# Mutating a minibinder against a bacterial anthranilate synthase component I N-terminal domain-containing protein

Target sequence: MLIKQFPDKDKFIQLAGYNNVIPVCVEILADTETPVSLLKKIYKNKGPIFLFESVEGGERWGRYSFLGSSTRFHIRVFKKEVEIRGNGVSNKIQHNGKPLEVLRDFMSRYKPANMPELPRFWGGMVGYLTYEMVSFFEKIPNMLPENKPLAHFIIPDELIIFDNIRNTFFGIAIAFLDENQDPGQTYEEAATRIEAMLESMDSNPPEKNIQKSQAWPVF

Starting binder: MTKEEKREKLDKVIAFFADQLGQSPEEIRKQAHFIDEEDGTLYLRLKDSNFSLGIRLTDEDLVAVFFFEDDEGNIKGVPFGWKTEDDEDDE

Predicted structure:
């Protein structure tokens, strides 16, 4: 059952005056759904997914679970370069031993809206680094594998945030705007993506076999 | 992984981020909102940025990096799930 929808179109357009990453959201009563049951319903049978949970230390579950399977960009760090794939385009950028500078520079283009209705994480970059990258990257670079990813990230454009205390979830479609896009049309496109997400939850009765898990990105 | 191994790996992680960010390891530790050596968890608030980083060591020697907002918060990502190796090769 829908609890609320935000921002409305007028507020979205207002936010677009100062920001270029804006989530379009619905909050829904979870009823009998769990994070895993929702992930099974939104999973498209290919591509990276993630499921992770907020924690406050130890093995206890936190309040929120974060899950998604729709991706705007894939980012892989190799020994000499960062590969960024999105929209059918693959770019390779030499990092000269400073891959985090390349990632920071790429992400610096984004100005995410402040959304007090949401938990702190509702978008960004999700992934992992290998211990090989962390331990040896700057000191002994010739020992690193040339063709294995040393790190892998995604930038999601849709996700679900499950609130385990309220037994509700947010469905989120993230709008990325450039200077040439009409904010009103971009809002309508994001709203259409939300409607499609909700339809997937209602019309996907066969459950996929996704193992019980702790939060991590899966690629 | 033992507590001592986690501590050593966290020291290496901190040194790595210090080098990448042009800071000292001491500066990184001072910036960290949360460090848990027993869990192998680190949450860094990056000054002058719209981004923060959450990291957790895993038993498989993987370090996960998550994007979080740059405000004060308690939400941290702990990676777990199941793997899909490639967009097309899992069919």
């Amino acid at each position: 059952m829908l609890i609320k929808q935000f921002p409305d179109k007028d507020k979205f357009i207002q936010l677009a005056g100062y920001n270029n990453v804006i989530p379009v959201c619905v909050e829904i009563l979870a009823d009998t759904e769990t994070p895993v049951s929702l992930l099974k319903k939104i999973y498209k049978n290919k591509g990276p997914i993630f499921l992770f949970e907020s924690v406050e230390g130890g093995e206890r579950w936190g309040r929120y679970s974060f899950l998604g399977s729709s991706t705007r960009f894939h980012i892989r760090v190799f020994k000499k370069e960062v590969e960024i794939r999105g929209n059918g385009v693959s770019n390779k950028i030499q990092h000269n031993g400073k891959p985090l500078e390349v990632l920071r520079d790429f992400m610096s283009r984004y100005k995410p809206a402040n959304m007090p209705e949401l938990p702190r994480f509702w978008g960004g970059m999700v992934g992992y680094l290998t211990y090989e990258m962390v331990s040896f990257f700057e000191k002994i670079p010739n020992m690193l594998p040339e063709n294995k990813p040393l790190a892998h990230f995604i930038i999601p454009d849709e996700l679900i945030i499950f609130d385990n205390i309220r037994n509700t979830f947010f469905g989120i479609a993230i709008a990325f705007l450039d200077e040439n896009q009409d904010p009103g049309q971009t809002y309508e496109e994001a709203a259409t993506r939300i409607e499609a997400m909700l339809e997937s939850m209602d019309s996907n009765p066969p459950e996929k076999n996704i193992q019980k898990s702790q939060a991590w990105p899966v690629f | 992984m033992t507590k001592e191994e986690k501590r050593e790996k966290l020291d290496k992680v901190i040194a790595f981020f210090a080098d990448q960010l042009g800071q000292s390891p001491e500066e990184i530790r001072k910036q960290a909102h949360f460090i848990d050596e027993e869990d192998g968890t680190l949450y860094l608030r990056l000054k002058d940025s719209n981004f923060s980083l959450g990291i957790r060591l895993t038993d498989e020697d993987l370090v996960a990096v998550f994007f979080f907002e740059d405000d004060e918060g308690n939400i941290k990502g702990v990676p777990f799930g199941w793997k899909t190796e490639d967009d097309e090769d899992d069919e």

All structures, and every gain, loss or neutral effect reported here, are computational estimates rather than measurements.

## K12→H/D39→L/V65→S/G77→W

In the starting binder, K12 grazes target V134 and S135, and V65 grazes M125 and V126, while D39 and G77 make no lasting contact. The mutant ranks far worse, and the start remains the running best. The model cannot place it reliably, so the cause is unclear.

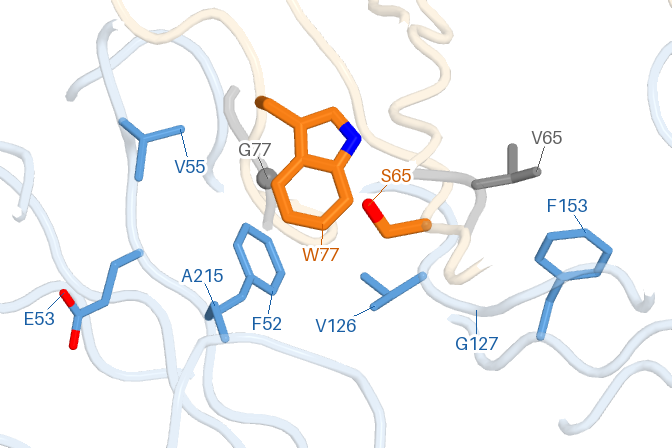
G77→W and V65→S, overlaid on the earlier pose near target F52, V55 and V126, with old side chains gray, new ones orange and target residues blue. Dashes in these pictures mark polar contacts in a single prediction; a bond that most other predictions lack is treated as absent in the text.

## F66→I/F80→T

Binder F66 brushes target M125, and F80 rests against A215 and W216. Predicted binding is much weaker, and the pair is dropped. I66 forms a backbone hydrogen bond with target M125 and T80 bonds to the E53 backbone, but the binder moves, and its L57 and T58 lose target Y131. That loss may outweigh the new bonds.

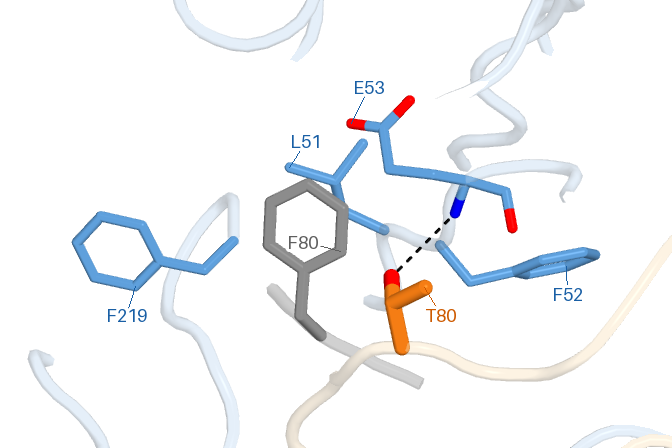
F80→T near target F52 and E53, with the old binder overlaid on the new pose.

## V13→A/E69→R/K76→Y/F80→L

Binder V13 touches target V134, E69 forms a salt bridge with R120, K76 skims V55, and F80 lies on A215 and W216. By the model, this mutant is far less likely to bind, so it is discarded. No reliable pose emerges, though an arginine facing target R120 could turn attraction into repulsion.

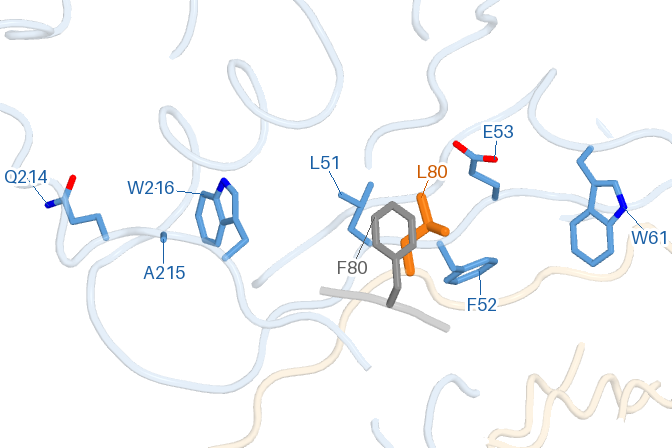
F80→L near target A215 and W216.

## F51→L/D61→N/L62→V/P79→K

Binder F51 contacts target M107. The others make only glancing contacts: D61 with target T130 and Y131, L62 with Y128, L129 and Y131, and P79 with F52 and P217. The combination is predicted to stabilize the complex and becomes the running best.

In a shifted pose, L51 keeps target M107, N61 meets Y128 and hydrogen-bonds through its backbone to Y131, and V62 and K79 pair with the backbones of L129 and E53, respectively. Valine favors strands, and removing proline frees a backbone NH, so better backbone pairing is a plausible explanation.

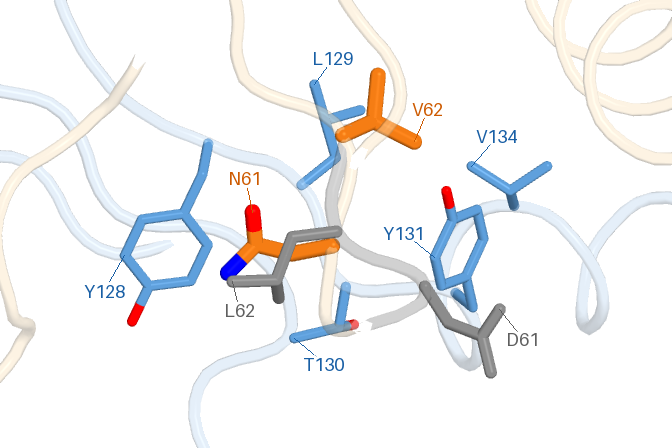
L62→V and D61→N beside target Y128, L129 and Y131.

## K9→L/V62→M/F68→I/T84→Q

Binder K9 lies against target Y131, V62 pairs with L129, and T84 barely reaches Q214. F68 nestles among target M107, Y110, P112, G123 and G124. The change is computed to be unfavorable and is not kept. L9 and M62 preserve their contacts and Q84 bonds to target H152, but I68 retains only P112. Isoleucine is probably too small for this pocket.

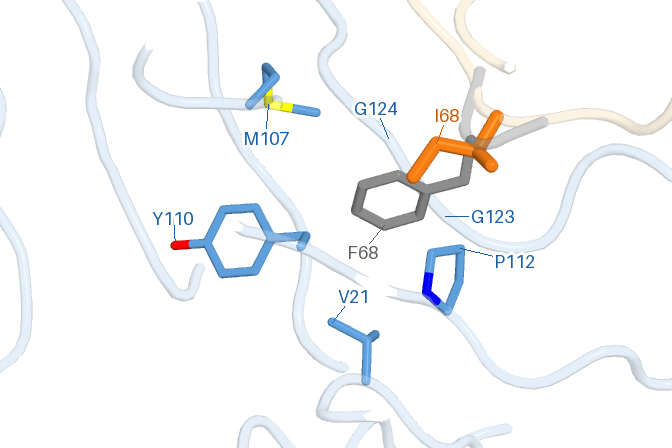
F68→I among target M107, Y110, P112 and G123.

## K76→E/W82→F

Binder K76 forms a salt bridge with target E56, and W82 contacts P48, F50, G127, Y128 and I154. Predicted binding is stronger, making this the running best. Yet E76 has no stable partner and F82 only grazes target E53. The binder repositions and its D70 reaches target N114, but the contacts do not account for the gain.

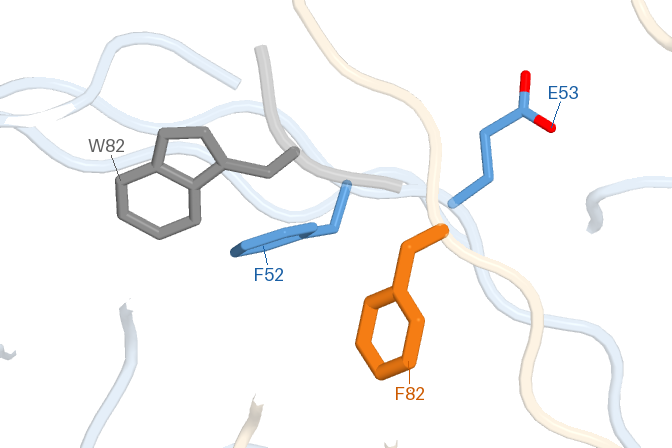
W82→F near target F52 and E53, with the old binder overlaid on the new pose.

## A64→W/E69→Y/I75→L/G77→K

Binder A64 pairs with the backbone of target G127 and touches F153. E69 lightly contacts target P112 and R120, I75 leans on R120, and G77 has no steady partner. The mutant ranks far worse and is set aside. It has no dependable pose, perhaps because tryptophan at 64 crowds the paired strands.

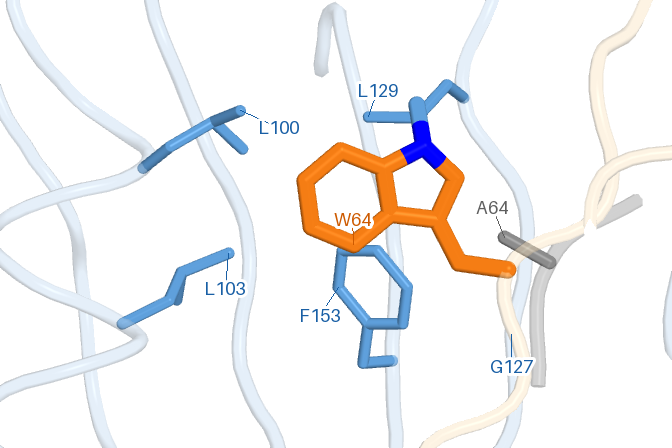
A64→W near target G127, L129 and F153.

## D19→Y/A64→L/F66→L/D90→N

The backbone of binder D19 bonds to target K98. A64 and F66 pair with target G127 and M125, respectively, and both touch F153, while D90 is free. The mutations are predicted to destabilize the complex greatly, leaving the running best unchanged.

The backbone pairing survives in a shifted pose, but Y19 loses its bond and L66 loses target F153. L64 reaches target L129 as binder V62 stops packing there, again suggesting limited room at 64.

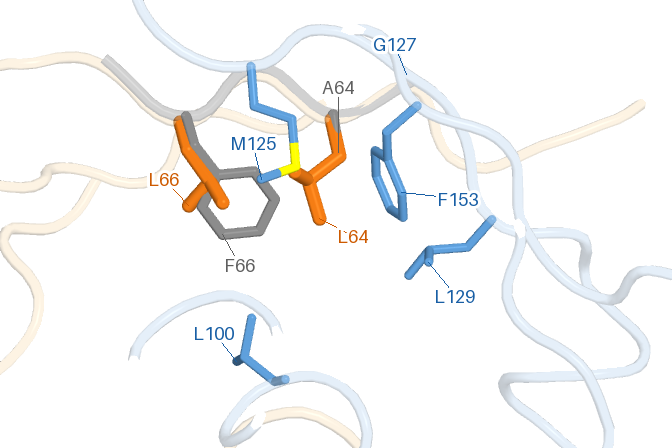
A64→L and F66→L beside target M125, G127, L129 and F153.

## V65→Q/F66→I/F68→W/T84→D

Binder V65 contacts target F52, F121 and V126, F66 covers M125 and F153, F68 fills the pocket by Y110, and T84 is free. Predicted binding is about the same, and the running best stays. Q65 makes looser contacts and I66 loses target F153, while W68 keeps most of the pocket and bonds to the M107 backbone. Gains and losses may cancel.

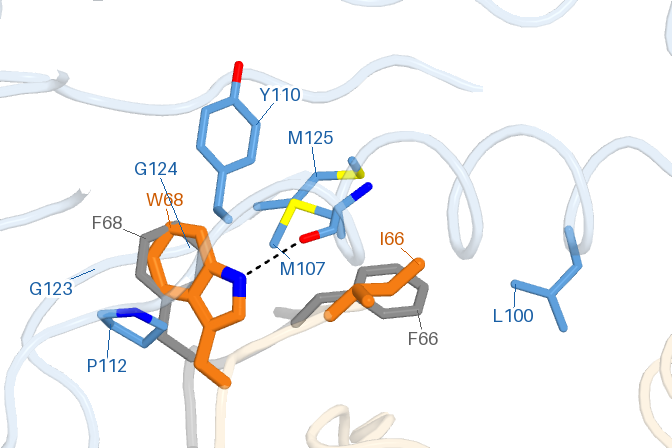
F68→W and F66→I near target M107, Y110, P112 and M125.

## R7→K/K83→R

Binder R7 has no persistent contact, and K83 skims target L51. The pair is computed to be roughly neutral and is not adopted. R83 forms a salt bridge with target E53, which may be worth little if exposed to water.

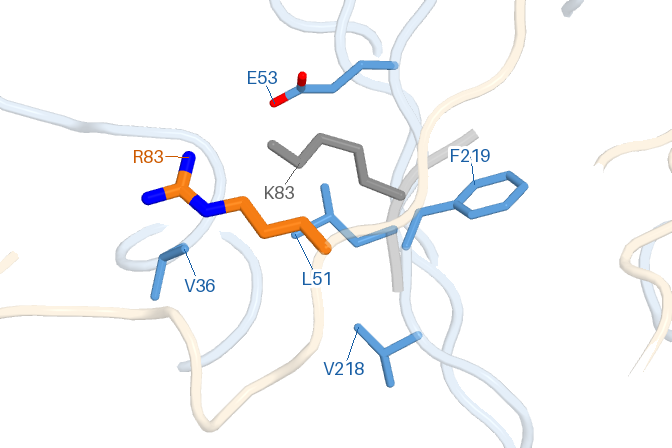
K83→R near target L51 and E53.

## N61→Q/K79→R/F82→Y/K83→L

Binder N61 contacts target Y128 and bonds to Y131. K79 brushes target S54 through E56, F82 brushes E53, and K83 brushes L51. The model finds this mutant less likely to bind, and it is rejected.

After a shift, R79 and Y82 pair with the backbones of target E53 and L51, and L83 meets I49, F50 and W216. However, Q61 trades target Y131 for a bond to W216, and binder D70 leaves N114. These losses may matter more than the additions.

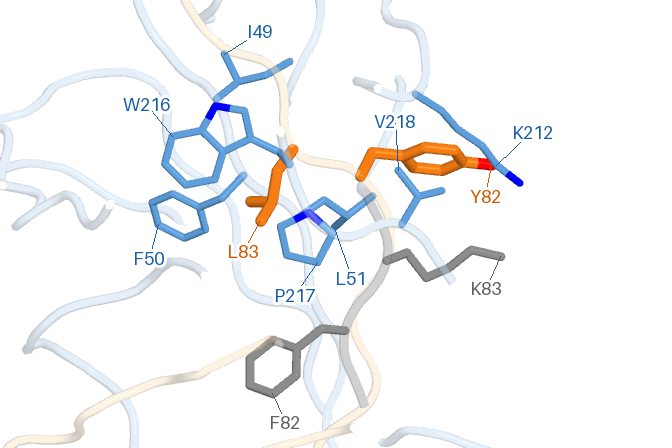
K83→L and F82→Y near target I49, F50, L51 and W216, with the old binder overlaid on the new pose.

## L57→I/A64→Y/D70→A/G77→L

Binder L57 touches target Y131, A64 sits by G127 and F153, D70 meets N114, and G77 is unengaged. The set is computed to be strongly unfavorable and goes no further. L77 finds target F52, but I57 and A70 lose their partners. Y64 contacts target L129 without the G127 backbone bond, as though its bulk pushes the strands apart.

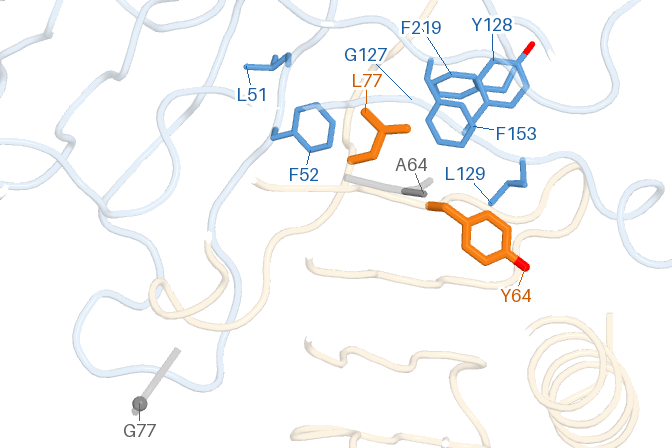
A64→Y and G77→L near target F52, G127, L129 and F153.

## Q20→K/N50→I/V78→A/K83→W

Binder Q20 hydrogen-bonds to the backbones of target G97 and L100, and N50 to those of M107 and Y110. V78 grazes target V55 and R120, and K83 grazes L51. Predicted binding is far weaker, so the running best stands. No credible pose is found, but losing both amide side chains, and placing a lysine beside target K98, could be responsible.

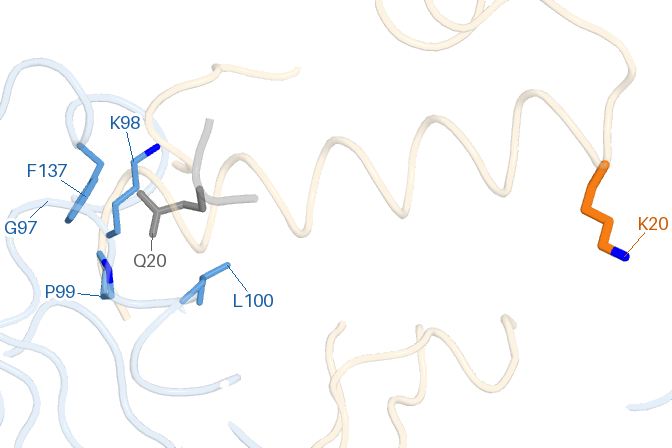
Q20→K, overlaid on the earlier pose beside target G97, K98 and L100.

## M1→I/K9→F/L51→F/K79→N

Binder M1 lightly touches target Y131, K9 rests on it, L51 contacts M107, and K79 skims S54 through E56. This mutant ranks far worse and is abandoned. I1, F9 and F51 keep the same partners, and N79 pairs with target E53. The pose moves, separating binder S49 and D70 from target R104 and N114, but this hardly explains so large a decline.

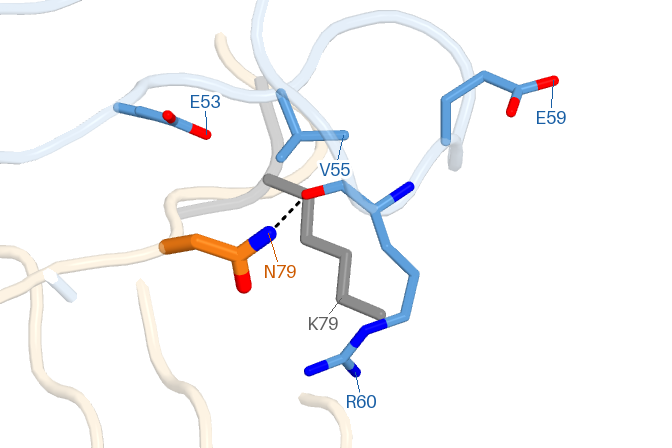
K79→N near target E53 and V55, with the old binder overlaid on the new pose.

## F68→W/D70→E/G77→Q/V78→H

Binder F68 occupies the pocket by target Y110, D70 touches N114, G77 is free, and V78 grazes V55 and R120. By the model, the mutant is more likely to bind, and it becomes the running best.

W68 holds most of the pocket, E70 adds a hydrogen bond to target N114, H78 lies against E56 and R120, and Q77 stays free. The longer reach of E70 and H78 may help, although no mutation is tested alone.

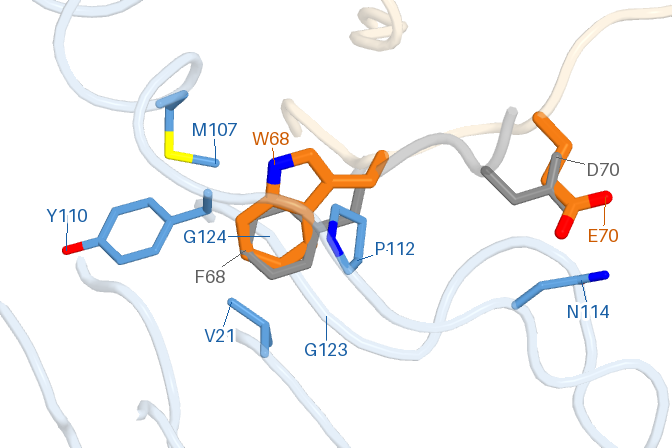
F68→W and D70→E near target M107, Y110, P112 and N114.

## D19→W/Q20→H/F66→V/G81→W

Binder D19 forms a salt bridge with target K98, Q20 bonds to G97 and L100, F66 covers M125 and F153, and G81 skims E53 through V55. The mutations are predicted to destabilize the complex and are not retained. W19 touches target K98 and F137 without the salt bridge, H20 loses G97, V66 loses F153, and W81 barely reaches E53. The added bulk apparently cannot make up for these losses.

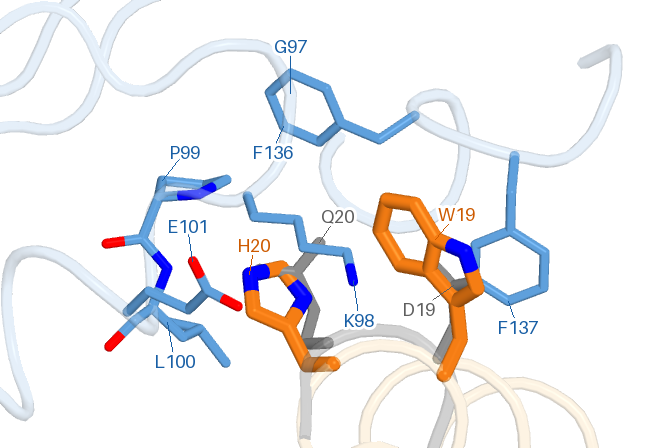
Q20→H and D19→W near target G97, K98, L100 and F137.

## The resulting design

The best design overall carries F51→L/D61→N/L62→V/P79→K, K76→E/W82→F and F68→W/D70→E/G77→Q/V78→H. It ranks far better than the start, and its interface is predicted with confidence.

Final binder: MTKEEKREKLDKVIAFFADQLGQSPEEIRKQAHFIDEEDGTLYLRLKDSNLSLGIRLTDENVVAVFFWEEDEGNIEQHKFGFKTEDDEDDE

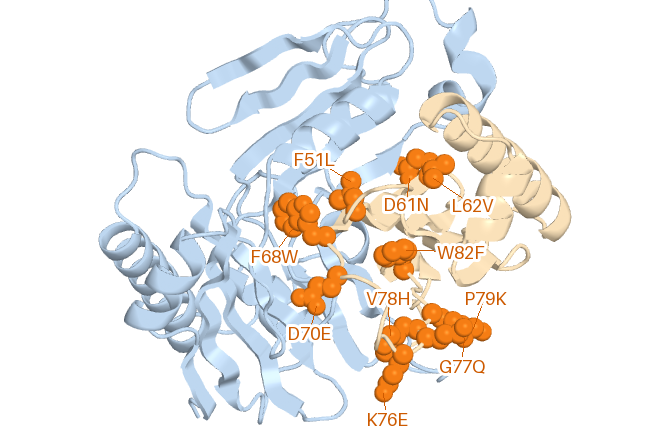
The final complex, with the target pale blue, the binder pale orange and side chains that differ from the start as orange spheres.

## What the predictions favor

The predictions favor a binder strand whose positions 62, 64 and 66 pair with the backbones of target L129, G127 and M125. The preferred side chains are valine at 62, a small alanine at 64, phenylalanine at 66 to reach target F153, and a large aromatic at 68 for the pocket lined by M107, Y110 and P112. Binder L57, T58 and N61 hold target Y131.

On the binder's first helix, hydrophobic V13, F16 and F17 cover the patch around target L100 and V134, while acidic D19 pairs with K98 and the Q20 amide bonds to the neighboring backbone. Acidic residues at binder 69 and 70 suit target R120 and N114.

The predictions disfavor bulk at binder 64, a smaller aliphatic residue at 68, and replacing Q20, though each was tested only alongside other mutations. Extra contacts from binder positions 79 to 84 bring no reliable predicted gain.